# Side-chain substitutions in a minibinder against a WbqC-like protein

The site on this WbqC-like protein from Bacteroidota posed a problem of mixed chemistry. Formed mostly by loops, it placed prolines and aromatic and aliphatic side chains beside charged and amide groups, so a binder had to cover nonpolar surface without leaving buried polar atoms unpaired.

Target sequence: MTSNGHFPICYFAPISYYYYLLQHPTCYLEMHEHFIKQTYRNRCQILSPNGIQNLSIPIKSVKSRKTYKATKIAYVENWQMMHWRSLEAAYRSSPYFEFYEDHFAPFFLEKKYEYLHELNLALNKLIIKLINIPVKVKLTTSFEKSPENSTDYREIMSPNKIPTNLDFKPYIQVFSDRHPFMSNLSILDLLFNQGPNSISYLKGIKEI

Starting minibinder, 65 residues: SAREEFERRYNQAANALAEHFGFTQEQLDELNARVAASRDTMTYTQILKLLVRTAAAINEEAMRQ

Predicted starting complex, target first:
């Protein structure tokens, strides 16, 4: 593909998100949309011992029509420790959790971000680096409803939008003895189970 | 076969780790040798965890000189 792509800024986005990043030489991350609840903007899905588990970043309550850029993280609950313990329970027995853990732990044990976009951008930059995705990432400077020469992924990044057009070949997941293969989970499921082979897995995804 | 698929996945992981750390062939051979000594008693996931830990150890040993 030679067109650009427009993407939401997500919390540990699903595997499909990173597959789509690979399809475009330049990817624009959307800073100027409205915040949309119940999407991958503040939620990711992991495979826990008990099946699929949602990890949701709590956001501060505001009046309607807040922008994504102005969305603040709520710290009333200790969500960082809860998420970190959930990631440990889900992935510490995976082949690569210990290999990558020092890169991720500070985001849950040491750092506090005021804005959702600060956290998500930092985590996304880290993931792109760890997987070696060859993409130029830019931030949007204004909201365009219909961006020119760009494929628009901003509306499909939510748990209720299943990418039926992508063939996710199975890989061994931590709890495969209890659960069938669960496709299109958070990129963390791929990273912690496949490690340096994650980029090869992404390149091997075929569109149906 | 299941054995052939296991070996393919193991070799893919070993080669990716070698590329990641910039291993020489001697270091890759050492990695495979250390893991081979223990793998007969392990599940696939245990072997991959051992492989990753062993690659990191070989890299750390090399960096101390």
């Amino acid at each position: 593909m030679t067109s650009n792509g427009h993407f939401p800024i997500c919390y540990f986005a699903p595997i499909s998100y990173y597959y789509y990043l690979l399809q475009h030489p330049t990817c624009y991350l959307e800073m100027h949309e409205h915040f949309i609840k119940q999407t991958y903007r503040n939620r990711c899905q992991i495979l826990s011992p008990n099946g699929i588990q949602n990890l949701s970043i709590p956001i501060k309550s505001v009046k309607s029509r807040k922008t994504y850029k102005a969305t603040k993280i709520a710290y009333v609950e200790n969500w960082q420790m809860m998420h970190w313990r959930s990631l440990e329970a889900a992935y510490r027995s995976s082949p690569y959790f210990e290999f990558y853990e020092d890169h991720f732990a500070p985001f849950f044990l040491e750092k506090k971000y005021e804005y959702l976009h600060e956290l998500n951008l930092a985590l996304n930059k880290l993931i792109i680096k760890l997987i070696n995705i060859p993409v130029k990432v830019k931030l949007t400077t204004s909201f365009e409803k219909s961006p020119e020469n760009s494929t628009d992924y901003r509306e499909i990044m939510s748990p209720n939008k299943i990418p039926t057009n992508l063939d996710f070949k199975p890989y061994i997941q931590v709890f495969s003895d209890r659960h069938p293969f669960m496709s299109n989970l958070s990129i963390l499921d791929l990273l912690f189970n496949q490690g340096p082979n994650s980029i090869s897995y992404l390149k091997g995804i075929k569109e149906i | 076969s299941a054995r052939e698929e296991f070996e393919r996945r193991y070799n893919q992981a070993a080669n990716a780790l070698a590329e990641h750390f910039g291993f020489t062939q001697e270091q890759l051979d050492e990695l495979n040798a250390r893991v081979a000594a223990s793998r007969d008693t392990m599940t696939y996931t245990q072997i991959l965890k051992l492989l990753v830990r062993t690659a990191a150890a070989i890299n750390e040993e090399a960096m101390r000189q």

All structures and all effects on binding were computed rather than measured. Each variant was built on the running best and compared with it, and substitutions always refer to the binder.

## H20F

H20F, in helix 1, pushed predicted binding downward. A polar imidazole became a nonpolar ring, but neither design could be placed reliably on the target, so contacts offered no explanation. The starting design was kept.

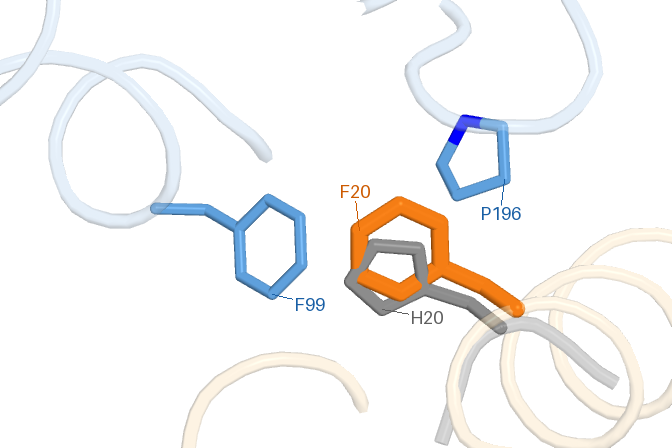
H20F with target F99 and P196; in close-ups, the old side chain is gray, the new one orange and target residues blue. The close-ups each come from a single predicted structure, whose polar contacts are dashed; the description keeps to bonds found in a majority of the models.

## A13N

With A13N, the binder was predicted to bind the target more readily. Whereas the alanine design lacked a defined binding mode, the new amide on helix 1 hydrogen-bonded to target Y96, which may have helped fix the binder's orientation. A13N was carried forward.

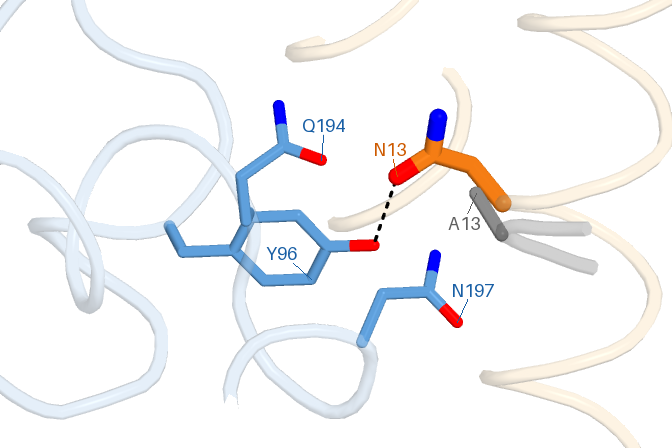
A13N with target Y96, Q194 and N197.

## K49G

Adding K49G was expected to make binding much weaker. On helix 3, the lysine had hydrogen-bonded to the backbone of target R92, rested against S93 and formed a salt bridge with E98. The glycine variant had no reliable placement, plausibly because glycine both removed these interactions and loosened the helix.

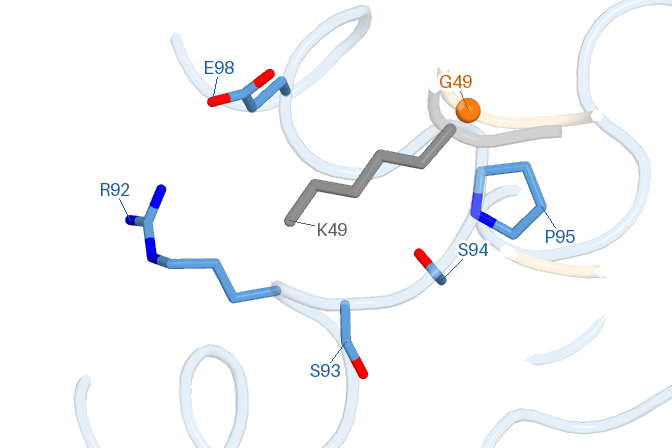
K49G with target R92, S93 and E98.

## K49R

In the K49R variant, modelled recognition of the target was about equal to that of the running best. Arginine gave up the lysine's bonds to target R92 and E98 and lay along S93, S94 and P95. A long cationic side chain therefore seemed sufficient, even without those particular bonds. Lysine was retained.

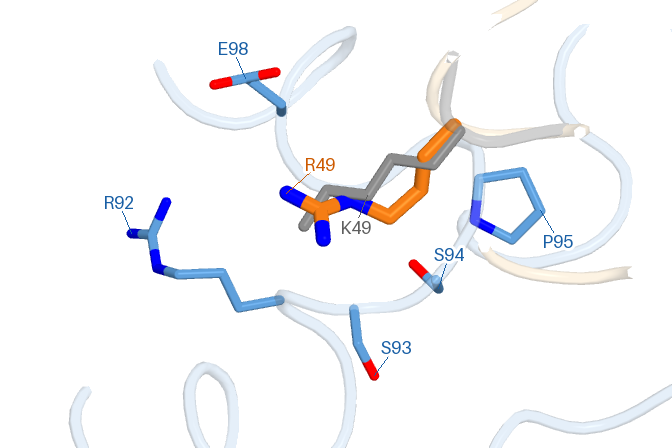
K49R with target R92 through P95 and E98.

## Q12G/K49R

The Q12G/K49R variant's affinity was estimated to be lower than that of the running best, and its binding mode was unresolved. Because K49R alone had been neutral, Q12G was the likelier cause. It removed a side chain that had touched target N197 and may have destabilized helix 1.

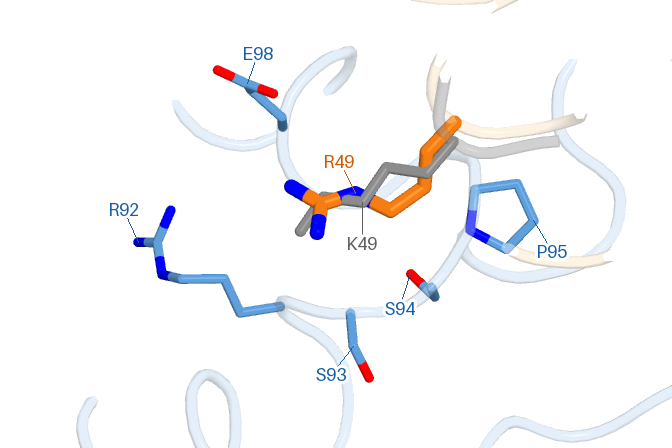
The K49R substitution of Q12G/K49R, with target R92 through P95 and E98.

## L48H

Following L48H, the complex showed severely impaired binding in the prediction. The helix 3 leucine had sat against target P95, whereas the histidine variant could not be positioned with confidence. A polar ring was probably a poor partner for the proline's hydrocarbon surface.

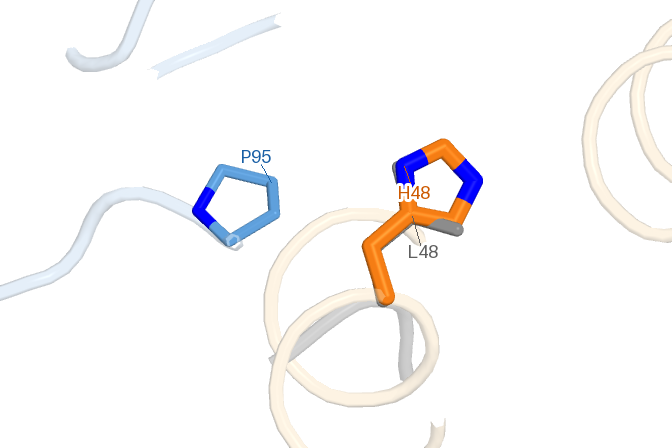
L48H with target P95.

## K49F

K49F drove predicted binding sharply downward. No dependable arrangement replaced the lysine's contacts with target R92, S93 and E98. Together with the glycine and arginine results, this suggested that the position needed positive charge and flexible reach, which aromatic bulk could not supply.

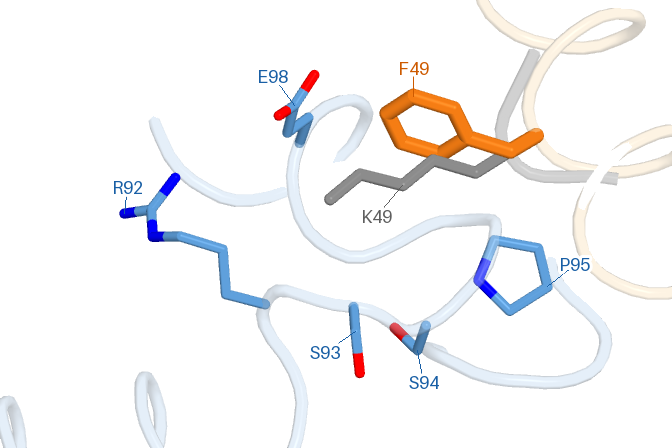
K49F with target R92, S93 and E98.

## L48W/R53K

Carrying L48W/R53K, the binder was predicted to bind far less readily. On helix 3, binder L48 had contacted target P95 and binder R53 had paired with target E98, but the variant had no clear placement. Tryptophan may have been too large, although this variant did not separate the substitutions.

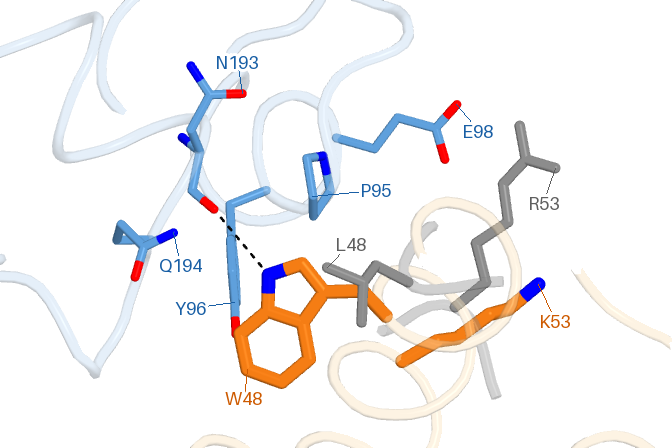
L48W/R53K with target P95, Y96, E98, N193 and Q194.

## A56M

Introducing A56M was expected to make binding much tighter. Alanine, late in helix 3, had made no persistent contact, whereas methionine reached target E98 and F99. Its flexible nonpolar chain presumably covered surface beyond the reach of a methyl group. The running best became A13N/A56M.

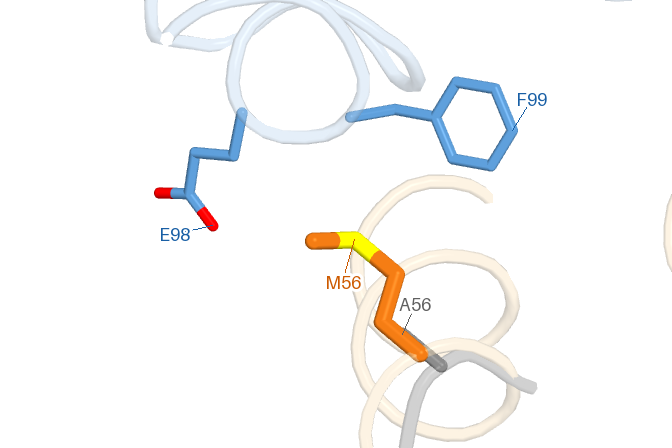
A56M with target E98 and F99.

## L48P

In the L48P variant, predicted recognition was far poorer than in the running best. Proline still touched target P95, but binder L17 lost target Y96, binder Y44 lost target I172, and binder K49 lost its salt bridge to target E98. A new hydrogen bond from binder N13 to target N197 and contact between binder K49 and target P95 did not compensate. Proline, lacking a backbone NH, probably distorted helix 3.

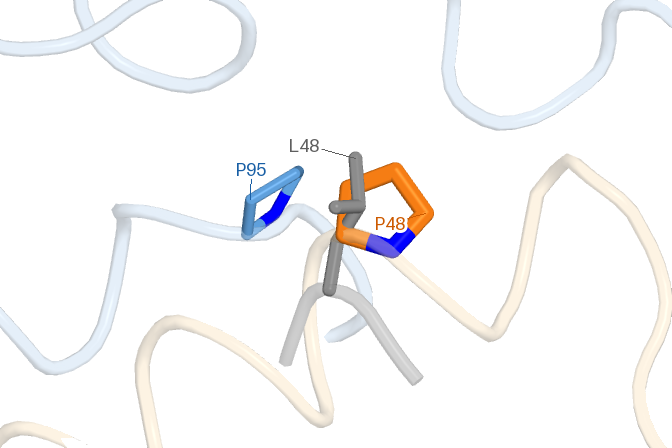
L48P with target P95.

## R53K

The R53K variant's affinity was estimated to be close to that of the running best. Lysine preserved the salt bridge with target E98, suggesting that either cation served. This also pointed to tryptophan as the liability in L48W/R53K, although that variant had lacked A56M. Arginine was retained.

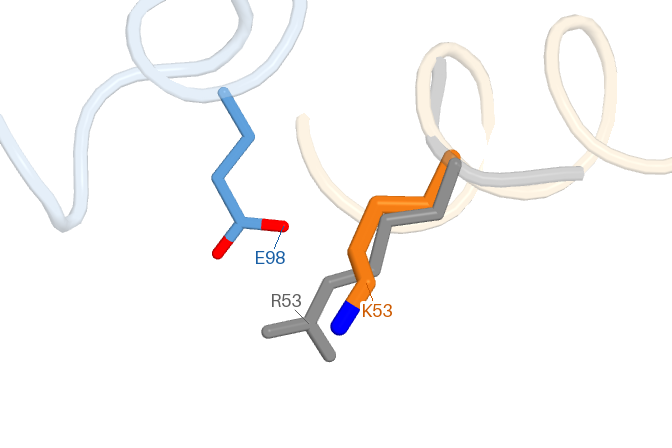
R53K with target E98.

## L17Y

Following L17Y, computed binding was greatly impaired. The helix 1 leucine had nestled against target Y96 and F99, and with tyrosine no trustworthy complex emerged. The larger, hydroxyl-bearing ring may not have fitted against these aromatic residues.

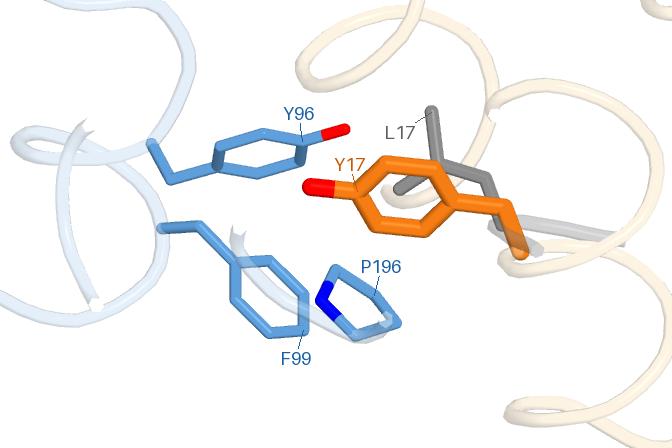
L17Y with target Y96, F99 and P196.

## Y44P/L48F

Y44P/L48F pushed predicted binding steeply downward. Binder Y44 had leaned on target I172, which proline only grazed. Phenylalanine kept the leucine's contact with target P95 and reached I172, while binder K49 also gained contact with target P95. Lost tyrosine packing, an altered helix 3 backbone or crowding by phenylalanine could each have outweighed these gains.

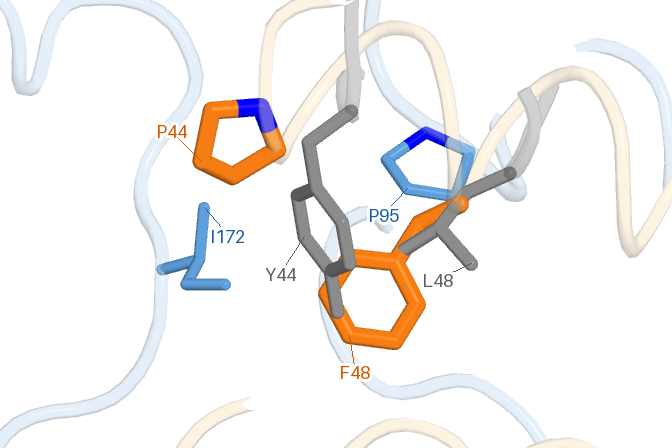
Y44P/L48F with target P95 and I172.

## F21T/V52F

With F21T/V52F, the binder was expected to engage the target much less readily. Binder F21 on helix 1 had met target F99, and binder V52 on helix 3 had fitted against target P95, Y96 and F99. The variant's placement was uncertain. Threonine may have left a gap, or phenylalanine may have overfilled the valine's space.

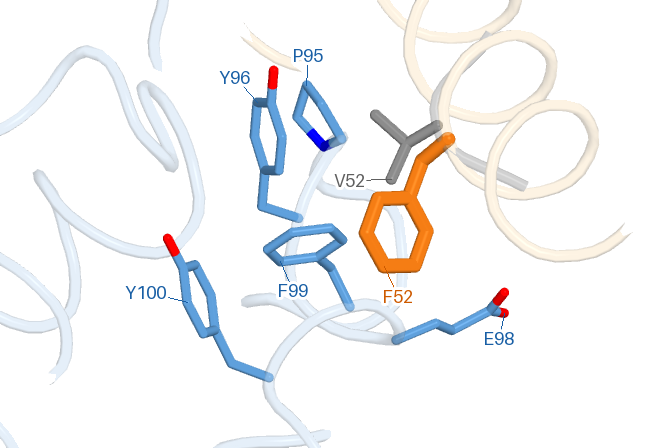
V52F with target P95, Y96, E98, F99 and Y100, shown with the variant superimposed on the earlier design's pose.

## R9Q/T45V

Adding R9Q/T45V was predicted to tighten binding greatly. On helix 1, arginine had simply rested on target I172, whereas glutamine hydrogen-bonded to the backbone of target P170 and I172 and contacted Y171. On helix 3, threonine had only brushed target S93, whereas valine packed against target I172 and V174. Binder N13 also gained a hydrogen bond to target Q194, and binder A16 and L17 reached target N197 and P196, respectively.

The amide plausibly suited the loop's backbone and valine its aliphatic side chains, but neither substitution could be credited alone. Both were carried forward.

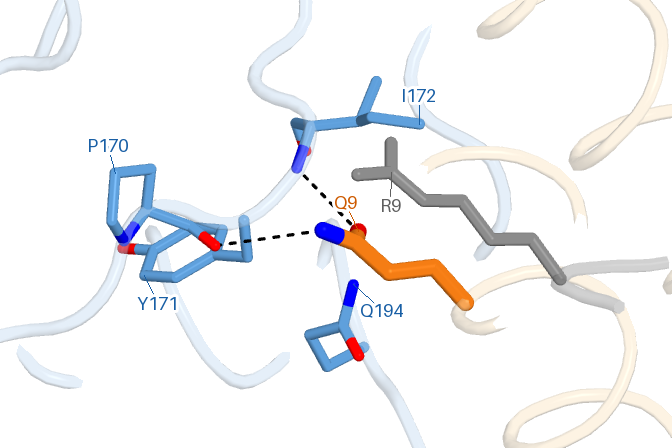
The R9Q substitution of R9Q/T45V, with target P170, Y171, I172 and Q194.

## L48V

In the L48V variant, modelled recognition was much poorer than in the running best. Leucine had spanned target P95 and I172, but valine reached only P95. Although binder V45 gained contact with that proline, the hydrogen bonds from binder Q9 to the target backbone and from binder N13 to target Q194 disappeared. The shorter, β-branched side chain may have changed how both helices were seated.

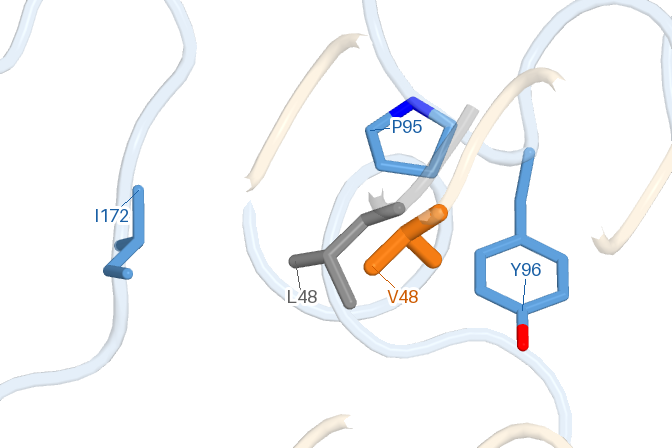
L48V with target P95, Y96 and I172.

## H20Y

The H20Y variant's estimated affinity was similar to that of the running best. Tyrosine lay against target F99 and P196 as histidine had, and histidine was retained. The earlier loss with phenylalanine might indicate a preference for a ring with a polar group, but the backgrounds differed.

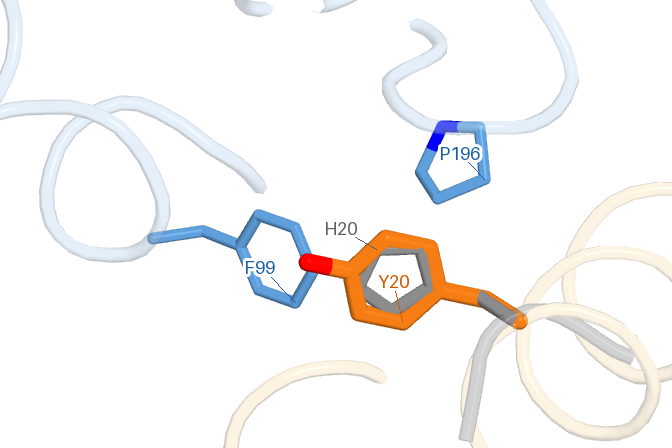
H20Y with target F99 and P196.

## Final design and preferences of the site

The best design overall was R9Q/A13N/T45V/A56M, which was predicted to bind far better than the start and had a confidently modelled interface.

Final sequence: SAREEFERQYNQNANALAEHFGFTQEQLDELNARVAASRDTMTYVQILKLLVRTAMAINEEAMRQ

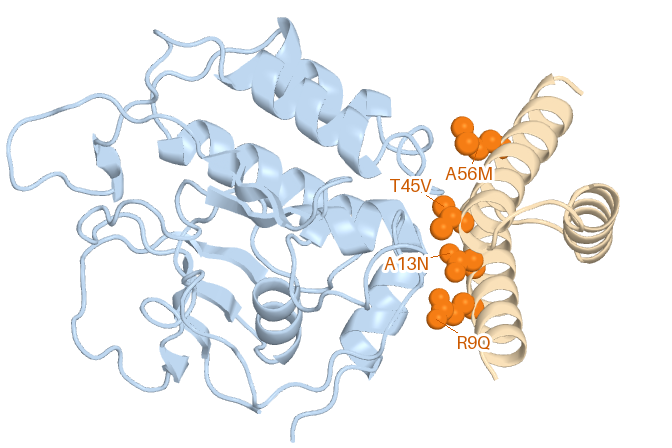
The final complex, with the target pale blue, the binder pale orange and side chains that differ from the start as orange spheres.

The predictions favored a closely fitted nonpolar core. Binder L17, F21, V52 and M56 covered the patch formed by target P95, Y96 and F99, with histidine or tyrosine alongside at binder position 20. Binder F6, Y44 and V45 gathered around target I172, and binder L48 linked the two patches. Every variant that replaced this leucine fared far worse.

Around the core, the predictions favored neutral amides at binder positions 9 and 13, the former bonding to the backbone of target P170 and I172 and the latter to target Y96 and Q194. Lysine or arginine suited binder positions 49 and 53, near target E98. The changes to avoid in the binder were glycine or phenylalanine at 49 and tyrosine at 17 and, less certainly because they were tested in pairs, glycine at 12, threonine at 21, proline at 44 and phenylalanine at 52.